Student: Which surface of the target does this nanobody cover?

Tutor: A mostly helical face, with adjoining loops, of a tetratricopeptide repeat protein from Bacteroidota. Every structure and effect on binding discussed here is computed rather than measured.

Student: The target sequence is: MSPRIEKIIAMLQQSPSDCFLHHALALEYVKLGNDQNARQHFESNLKNDSDYLATYYHLGKLLEREGETEQALAMYERGMQVAQKVKDNHTYNELQAAYDDLAY

The starting nanobody is: EVQLVESGGGLVQPGGSLRLSCAASGFSFSNYALGWFRQAPGQEREFVALIFGSQGVADYSDSARGRFTISRDNAKNTVYLQMNSLKPEDTGVYFCAALEGFFLSREGDAKYWGQGTQVTVSS

Predicted starting complex, target first:
């Protein structure tokens, strides 16, 4: 097991529901090419906090790699709605660019 | 526009203390790990401290642990680094960073960087 994954899991023992840690764990699985575990953690994170903005972009990119184009576009759209809600214009523009690159 | 603005650097004697501040704007603070990196003259930028999560969990490099304390004030979108027992080897430019991923030793994981503030520990 990756030393980074071991460290994140240990930190989760102190903060089991922390969305940043779950998101970070998913990113580590992406780096290992373990998209199955990564997707589980991204999806679970959004279930726990649908306003966790960063997860929409990364889950969208994962879904693109898996050929799930329609689901990826949906993640980018939902992410843009959350970005507007929390007034994060920079992330909104990143999500818009990802959406446009995929859709057109 | 995303901005990270550091302040509080300066000249201090060995054994002294400094408190660095980093004011953040233009992004959602809660979705990032916030941290400090430093670059000594002629050296690569290195990790110093990180704070993340809703509870403000902190992690430190070996050289910072026990001497430095990272904290934050979410209402002010500001992160702090209290540096005690400063040594000449702590001299360098200190950068505030916002990280999406959690990579305790890698500057390449930072999405946003500040401009840096100089810390000089004069021997």
């Amino acid at each position: 097991m990756s030393p980074r994954i071991e460290k994140i899991i240990a930190m989760l023992q102190q903060s089991p529901s922390d969305c940043f840690l779950h998101h970070a764990l998913a990113l580590e699985y992406v780096k290992l090419g373990n998209d199955q575990n990564a997707r589980q953690h991204f999806e679970s994170n959004l279930k726990n906090d649908s306003d966790y903005l960063a997860t929409y972009y990364h889950l969208g990119k994962l879904l693109e790699r898996e050929g799930e184009t329609e689901q990826a576009l949906a993640m980018y759209e939902r992410g843009m709605q959350v970005a507007q809600k929390v007034k994060d214009n920079h992330t909104y523009n990143e999500l818009q660019a990802a959406y446009d690159d995929l859709a057109y | 526009e995303v901005q990270l603005v550091e302040s509080g650097g300066g000249l201090v004697q060995p054994g002294g203390s400094l408190r660095l501040s980093c004011a953040a704007s233009g992004f959602s603070f809660s979705n990032y790990a916030l941290g400090w990196f430093r670059q000594a003259p002629g050296q690569e930028r290195e990790f110093v401290a990180l704070i993340f999560g809703s509870q403000g969990v902190a992690d430190y490099s070996d050289s910072a642990r026990g001497r430095f304390t990272i904290s934050r004030d979410n209402a002010k979108n500001t992160v702090y680094l209290q540096m005690n027992s400063l040594k000449p080897e702590d001299t360098g430019v200190y950068f505030c960073a916002a990280l999406e991923g959690f990579f305790l030793s890698r500057e390449g994981d930072a999405k946003y960087w500040g401009q840096g503030t100089q810390v000089t520990v004069s021997s």

What does S105D do in the binder's CDR3?

Tutor: We number sequentially along each chain and compare each mutant with the reference, the best design so far. S105 has no stable partner, and predicted binding is essentially unchanged. The aspartate only grazes target R4, and the start remains the reference.

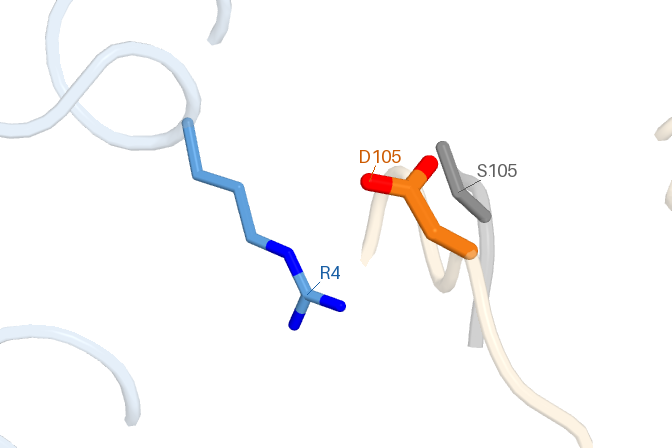
S105D near target R4, with the old side chain gray, the new one orange and target residues blue. Each close-up shows one of several predicted models, with close polar atoms joined by dashes; the text goes by what most predictions agree on, which may be fewer bonds.

Student: What about E100H, R106A and D109K together?

Tutor: E100 hydrogen-bonds to target H58, R106 sits near the like-charged target R4, and D109 forms salt bridges with target R4 and K31. The modelled interface deteriorates. The mutant cannot be placed reliably, but a lysine facing those basic residues could be repelled.

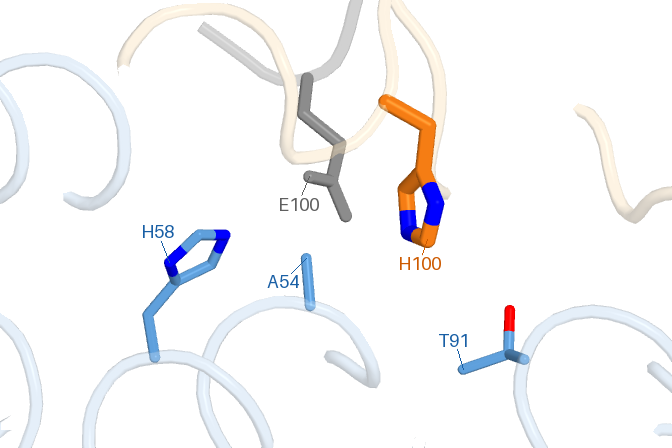
E100H with target A54, H58 and T91.

Student: And F103M?

Tutor: This CDR3 phenylalanine just brushes target R4, and the edit is expected to make little difference. Methionine keeps the same marginal contact.

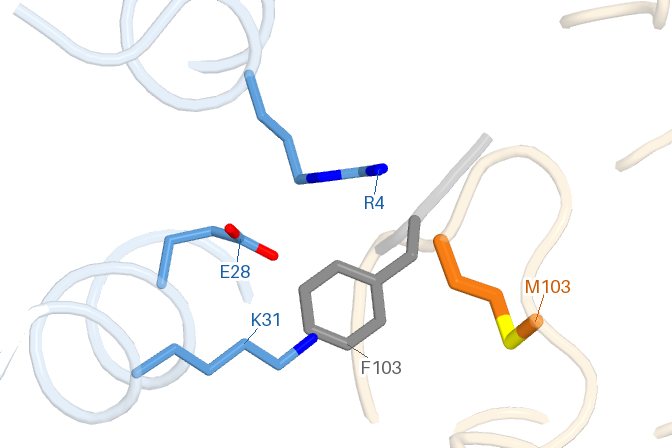
F103M with target R4, E28 and K31.

Student: How do A33G, F52V and F102Y fare, one in each CDR?

Tutor: A33 rests on target F20, F52 on target M11, F20 and L21, and F102 on target I8 and M11. The trio is predicted to strengthen binding and becomes the reference. V52 retains F20, G33 scarcely reaches it, and Y102 adds target K7. The smaller side chains may let CDR2 settle differently, since binder S54 now hydrogen-bonds to target D18 and binder V57 meets M11.

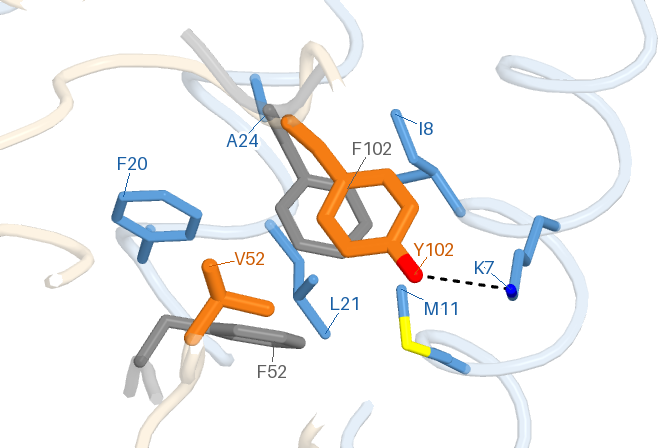
F102Y and F52V with target K7, I8, M11, F20 and L21.

Student: What happens with S28T in CDR1?

Tutor: S28 lightly touches target V86 and D88. The prediction stays level, so the edit is dropped. Threonine hydrogen-bonds to D88, but binder K111 loses its bond to target T91, perhaps an even trade.

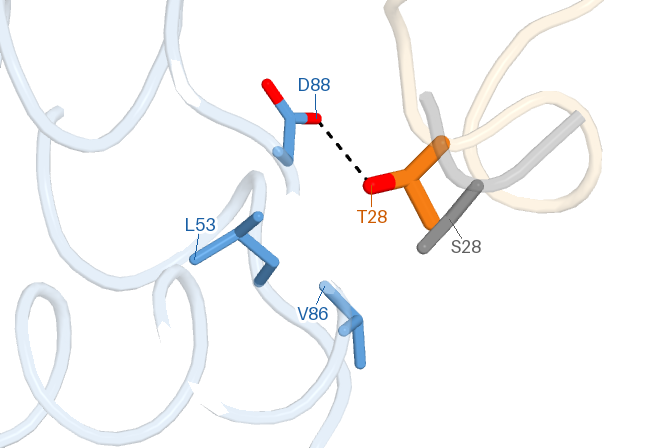
S28T with target L53, V86 and D88.

Student: And Y32V, E100Y and R106E?

Tutor: Y32 skims target F20, D88 and T91, E100 lies against target A54 while bonding to H58, and R106 has no regular partner. This is a predicted loss. E106 gains salt bridges to target R4 and K31, and Y100 bonds to D88, but these apparently cannot replace the lost bonds to target H58, D18 and T91.

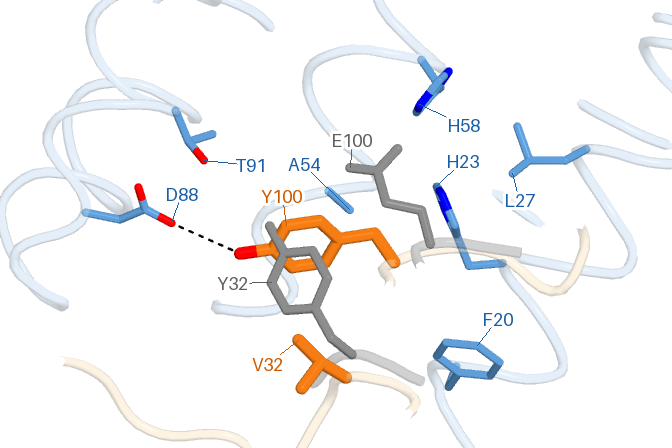
E100Y and Y32V with target F20, A54, H58, D88 and T91.

Student: What does V57F do in CDR2?

Tutor: V57 sits against target M11. The modelled interface improves greatly, giving a new reference. The ring spans target M11, Q14, S15 and L21, while binder Q55 gains a hydrogen bond to the Q14 backbone and contact with S15. Phenylalanine probably buries a partly hydrophobic patch that valine is too short to cover.

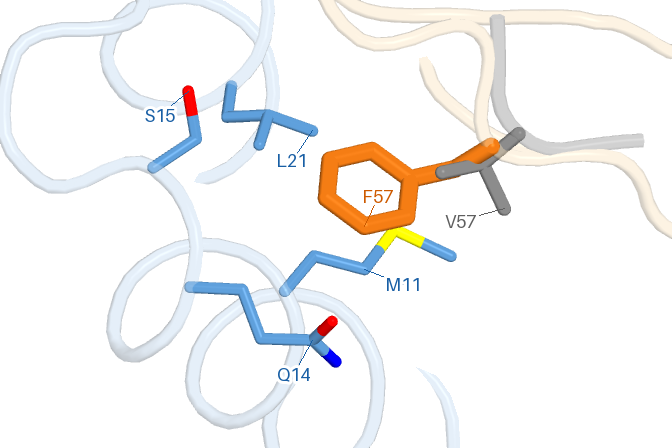
V57F with target M11, Q14, S15 and L21.

Student: How about S28T, Q55G and D109G?

Tutor: S28 has no lasting contact here, Q55 holds target Q14 and S15, and D109 pairs with target K31. The combination is expected to hurt badly. T28 bonds to target D88 again, but both glycines give up their contacts and may also loosen their loops.

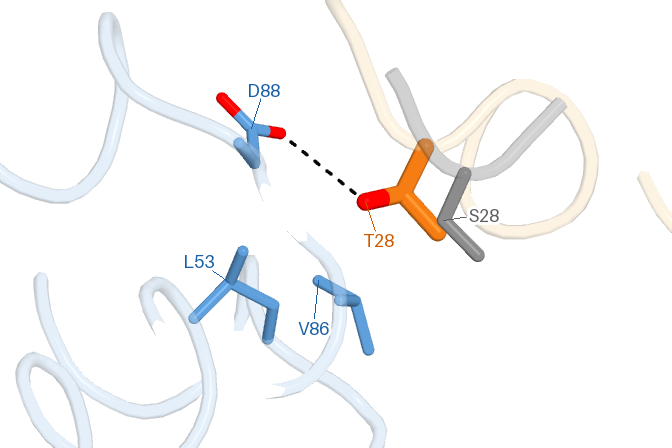
S28T with target L53, V86 and D88.

Student: And L99S in CDR3?

Tutor: L99 only grazes target F20. The edit is predicted to diminish binding. Serine grazes it too, so the contacts offer no explanation; leucine may support the loop's shape.

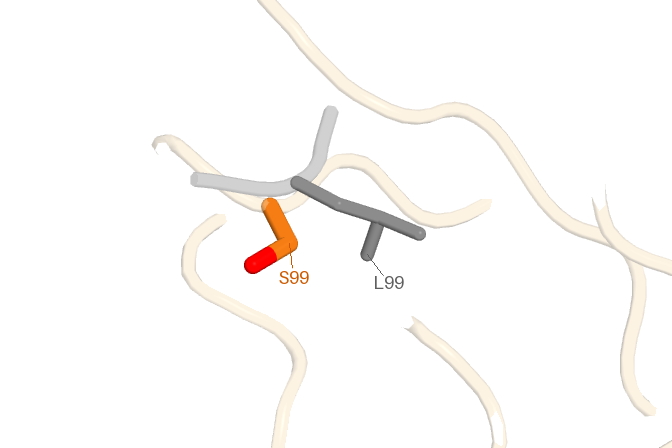
L99S, with no target residue close enough to draw.

Student: What about E107P in the same loop?

Tutor: E107 makes no consistent target contact. The result is a predicted loss. Proline makes none either, but its ring restricts the backbone, which might distort CDR3.

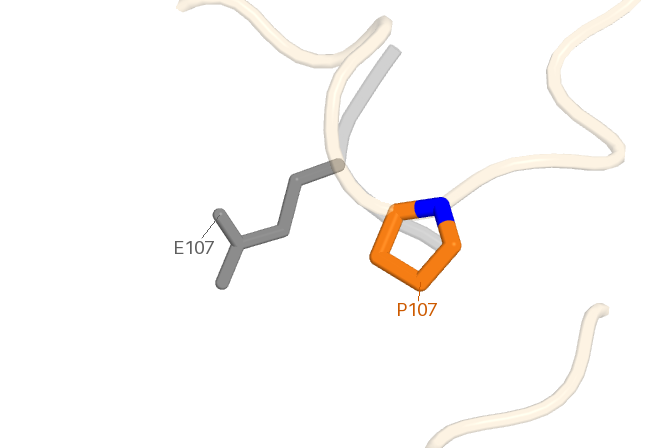
E107P, with no target residue near enough to show.

Student: What comes of Q55N, F57I and L99G?

Tutor: Q55 and F57 cover the target patch around M11 and Q14, while L99 brushes target F20. The modelled interface deteriorates sharply. I57 keeps only M11, N55 hardly reaches target S15, and G99 has no stable contact. Uncovering the patch probably adds to the cost of removing the leucine.

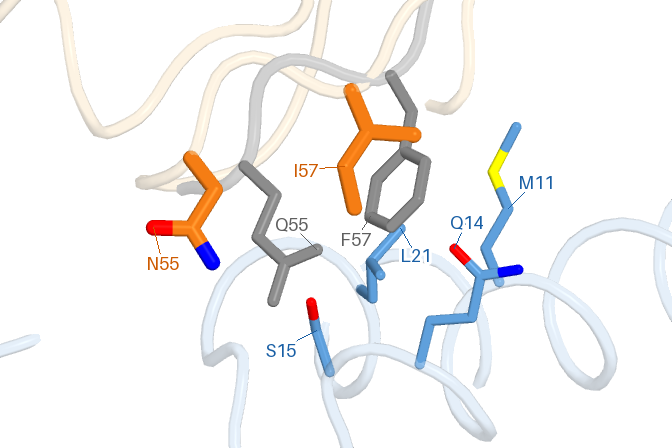
F57I and Q55N with target M11, Q14, S15 and L21.

Student: And G26Y, F57V and D109S?

Tutor: G26 in CDR1 skims target K87 and D88, F57 covers its patch, and D109 pairs with target K31. A large loss is predicted. Y26 lies against K87 and bonds to its backbone, but S109 loses the salt bridge and V57 retreats to target M11, likely undoing the earlier gain.

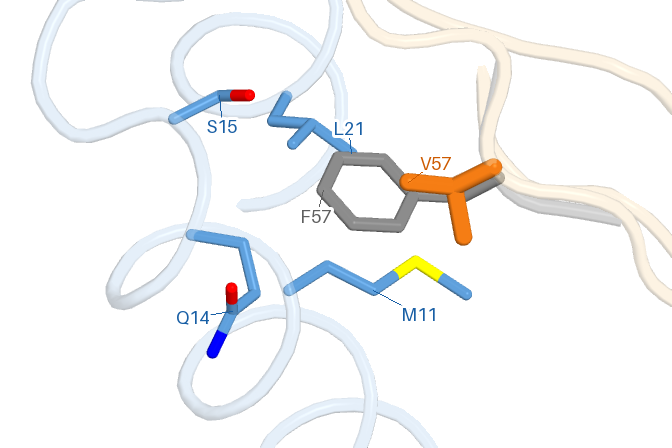
F57V with target M11, Q14, S15 and L21.

Student: How do N31Q, S105D and R106D fare?

Tutor: N31 in CDR1 rests on target Y52 and makes a backbone hydrogen bond to it; the other two lack steady partners. The set is predicted to boost binding and becomes the reference. The longer Q31 adds bonds to the backbone of target D51 and L53. D105 forms salt bridges with target R4 and K31, and D106 grazes K31. S105D alone changed little in the starting design, so it may need the neighbouring arginine gone, or Q31 may supply the gain.

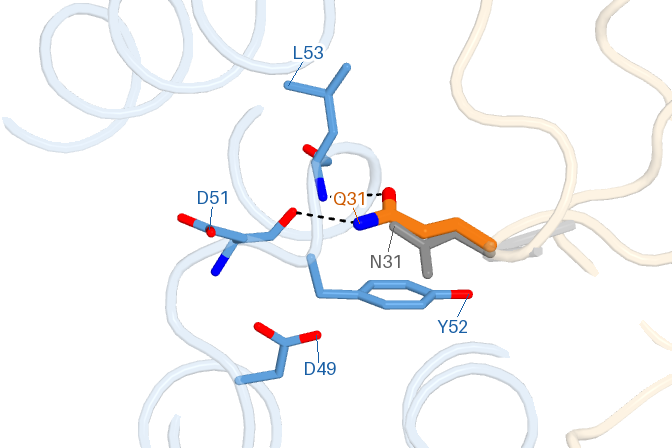
N31Q with target D49, D51, Y52 and L53.

Student: What about S28T, E100D and F103W?

Tutor: S28 now leans on target V86, and E100 holds target A54 and H58. F103 nestles among target R4, K7, I8 and E28, with a backbone bond to K31. These edits are expected to hurt. All three new residues make only glancing contact, and aspartate seems too short to bond to H58.

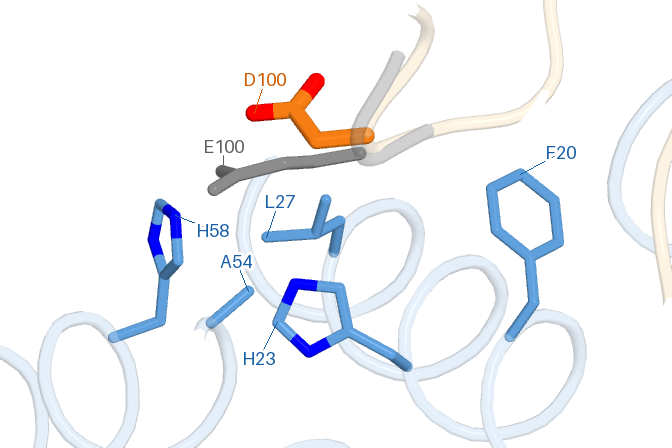
E100D with target F20, H23, L27, A54 and H58.

Student: And F27P, G53S and G101N, across the three CDRs?

Tutor: The originals touch lightly: F27 at target D88, G53 at target D18 and F20, and G101 at target F20, A24 and L27. The mutant is predicted to weaken binding. P27 gains packing against target K87 and D88, and N101 against L27, but binder S54 loses its hydrogen bonds to D18, possibly because the adjacent serine shifts CDR2.

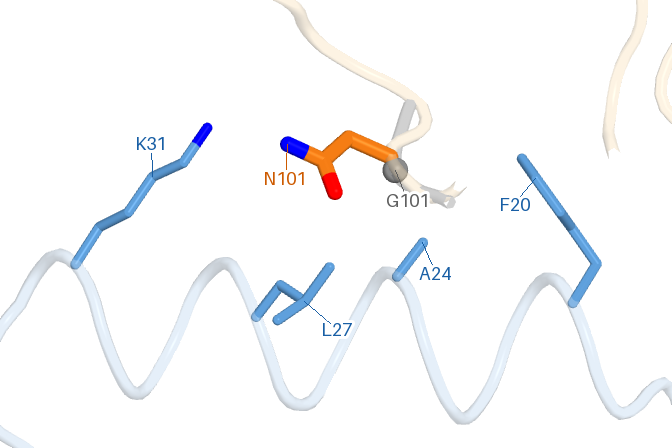
G101N with target F20, A24, L27 and K31.

Student: What happens with F57N, E100D and D109E?

Tutor: F57 spans target M11, Q14, S15 and L21, E100 bonds to target H58, and D109 pairs with target K31. The predicted loss is large. E109 preserves the salt bridge, so the likelier causes are N57 keeping only M11 and D100 losing the H58 bond.

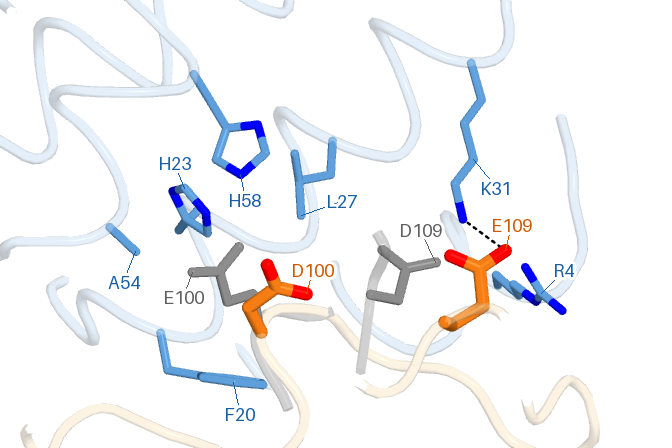
E100D and D109E with target R4, K31, A54 and H58.

Student: And F57W, L99Y and E100R?

Tutor: F57 and E100 start with those same contacts, and L99 skims target F20. The modelled interface deteriorates markedly. Y99 still skims F20, W57 loses target S15 and L21, and R100 keeps target A54 without the H58 bond. The bulkier ring may fit poorly, and the reversed charge may contribute.

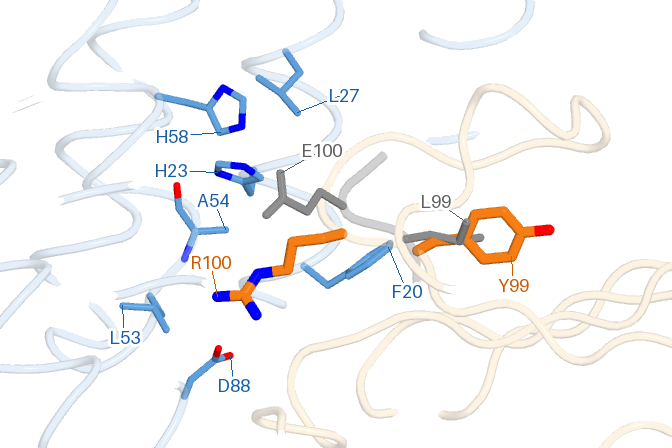
E100R and L99Y with target F20, H23, A54 and H58.

Student: How about S54N, G101V and F103W?

Tutor: S54 bonds to target D18, G101 brushes target F20, A24 and L27, and F103 contacts target R4, K7, I8, E28 and K31. Predicted binding holds steady, and the reference stays. N54 keeps a backbone bond to D18, V101 presses on L27, and W103 loses E28 and K31, so gains and losses may cancel.

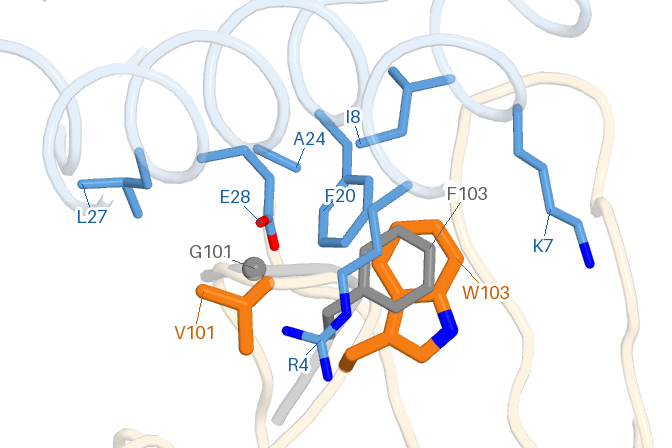
F103W and G101V with target R4, K7, I8, L27 and E28.

Student: Which design is best overall?

Tutor: The one carrying N31Q, A33G, F52V, V57F, F102Y, S105D and R106D, with a confidently modelled interface and a large predicted gain over the start: EVQLVESGGGLVQPGGSLRLSCAASGFSFSQYGLGWFRQAPGQEREFVALIVGSQGFADYSDSARGRFTISRDNAKNTVYLQMNSLKPEDTGVYFCAALEGYFLDDEGDAKYWGQGTQVTVSS

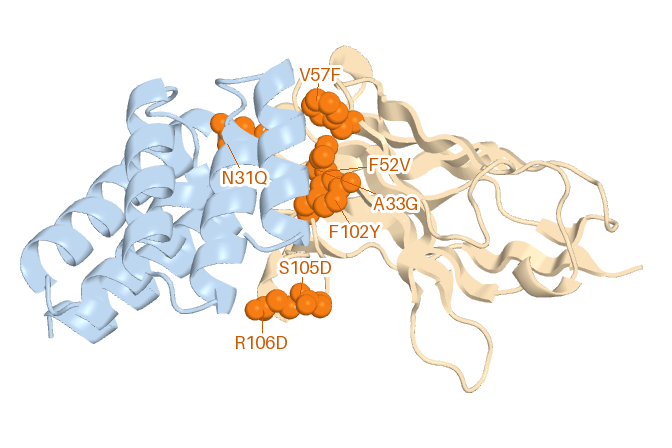
The final complex, with the target pale blue, the binder pale orange and the changed side chains as orange spheres.

Student: So what does this target want from a binder?

Tutor: The predictions most clearly favor phenylalanine at binder position 57, covering target M11, Q14, S15 and L21. Combined edits also point to glutamate at 100 reaching target H58, acids at 105 and 109 facing the target's basic R4 and K31 patch, and glutamine at 31 bonding to the backbone around target Y52. In support, valine at 52 meets target F20, serine at 54 bonds to target D18, and aromatics at 102 and 103 lie along the target's first helix.

The predictions argue against serine at 99 and proline at 107, although these positions hardly touch the target. They also disfavor replacing binder F57 and, less certainly because other edits come along, replacing E100, shortening Q55 or removing the acid at 109.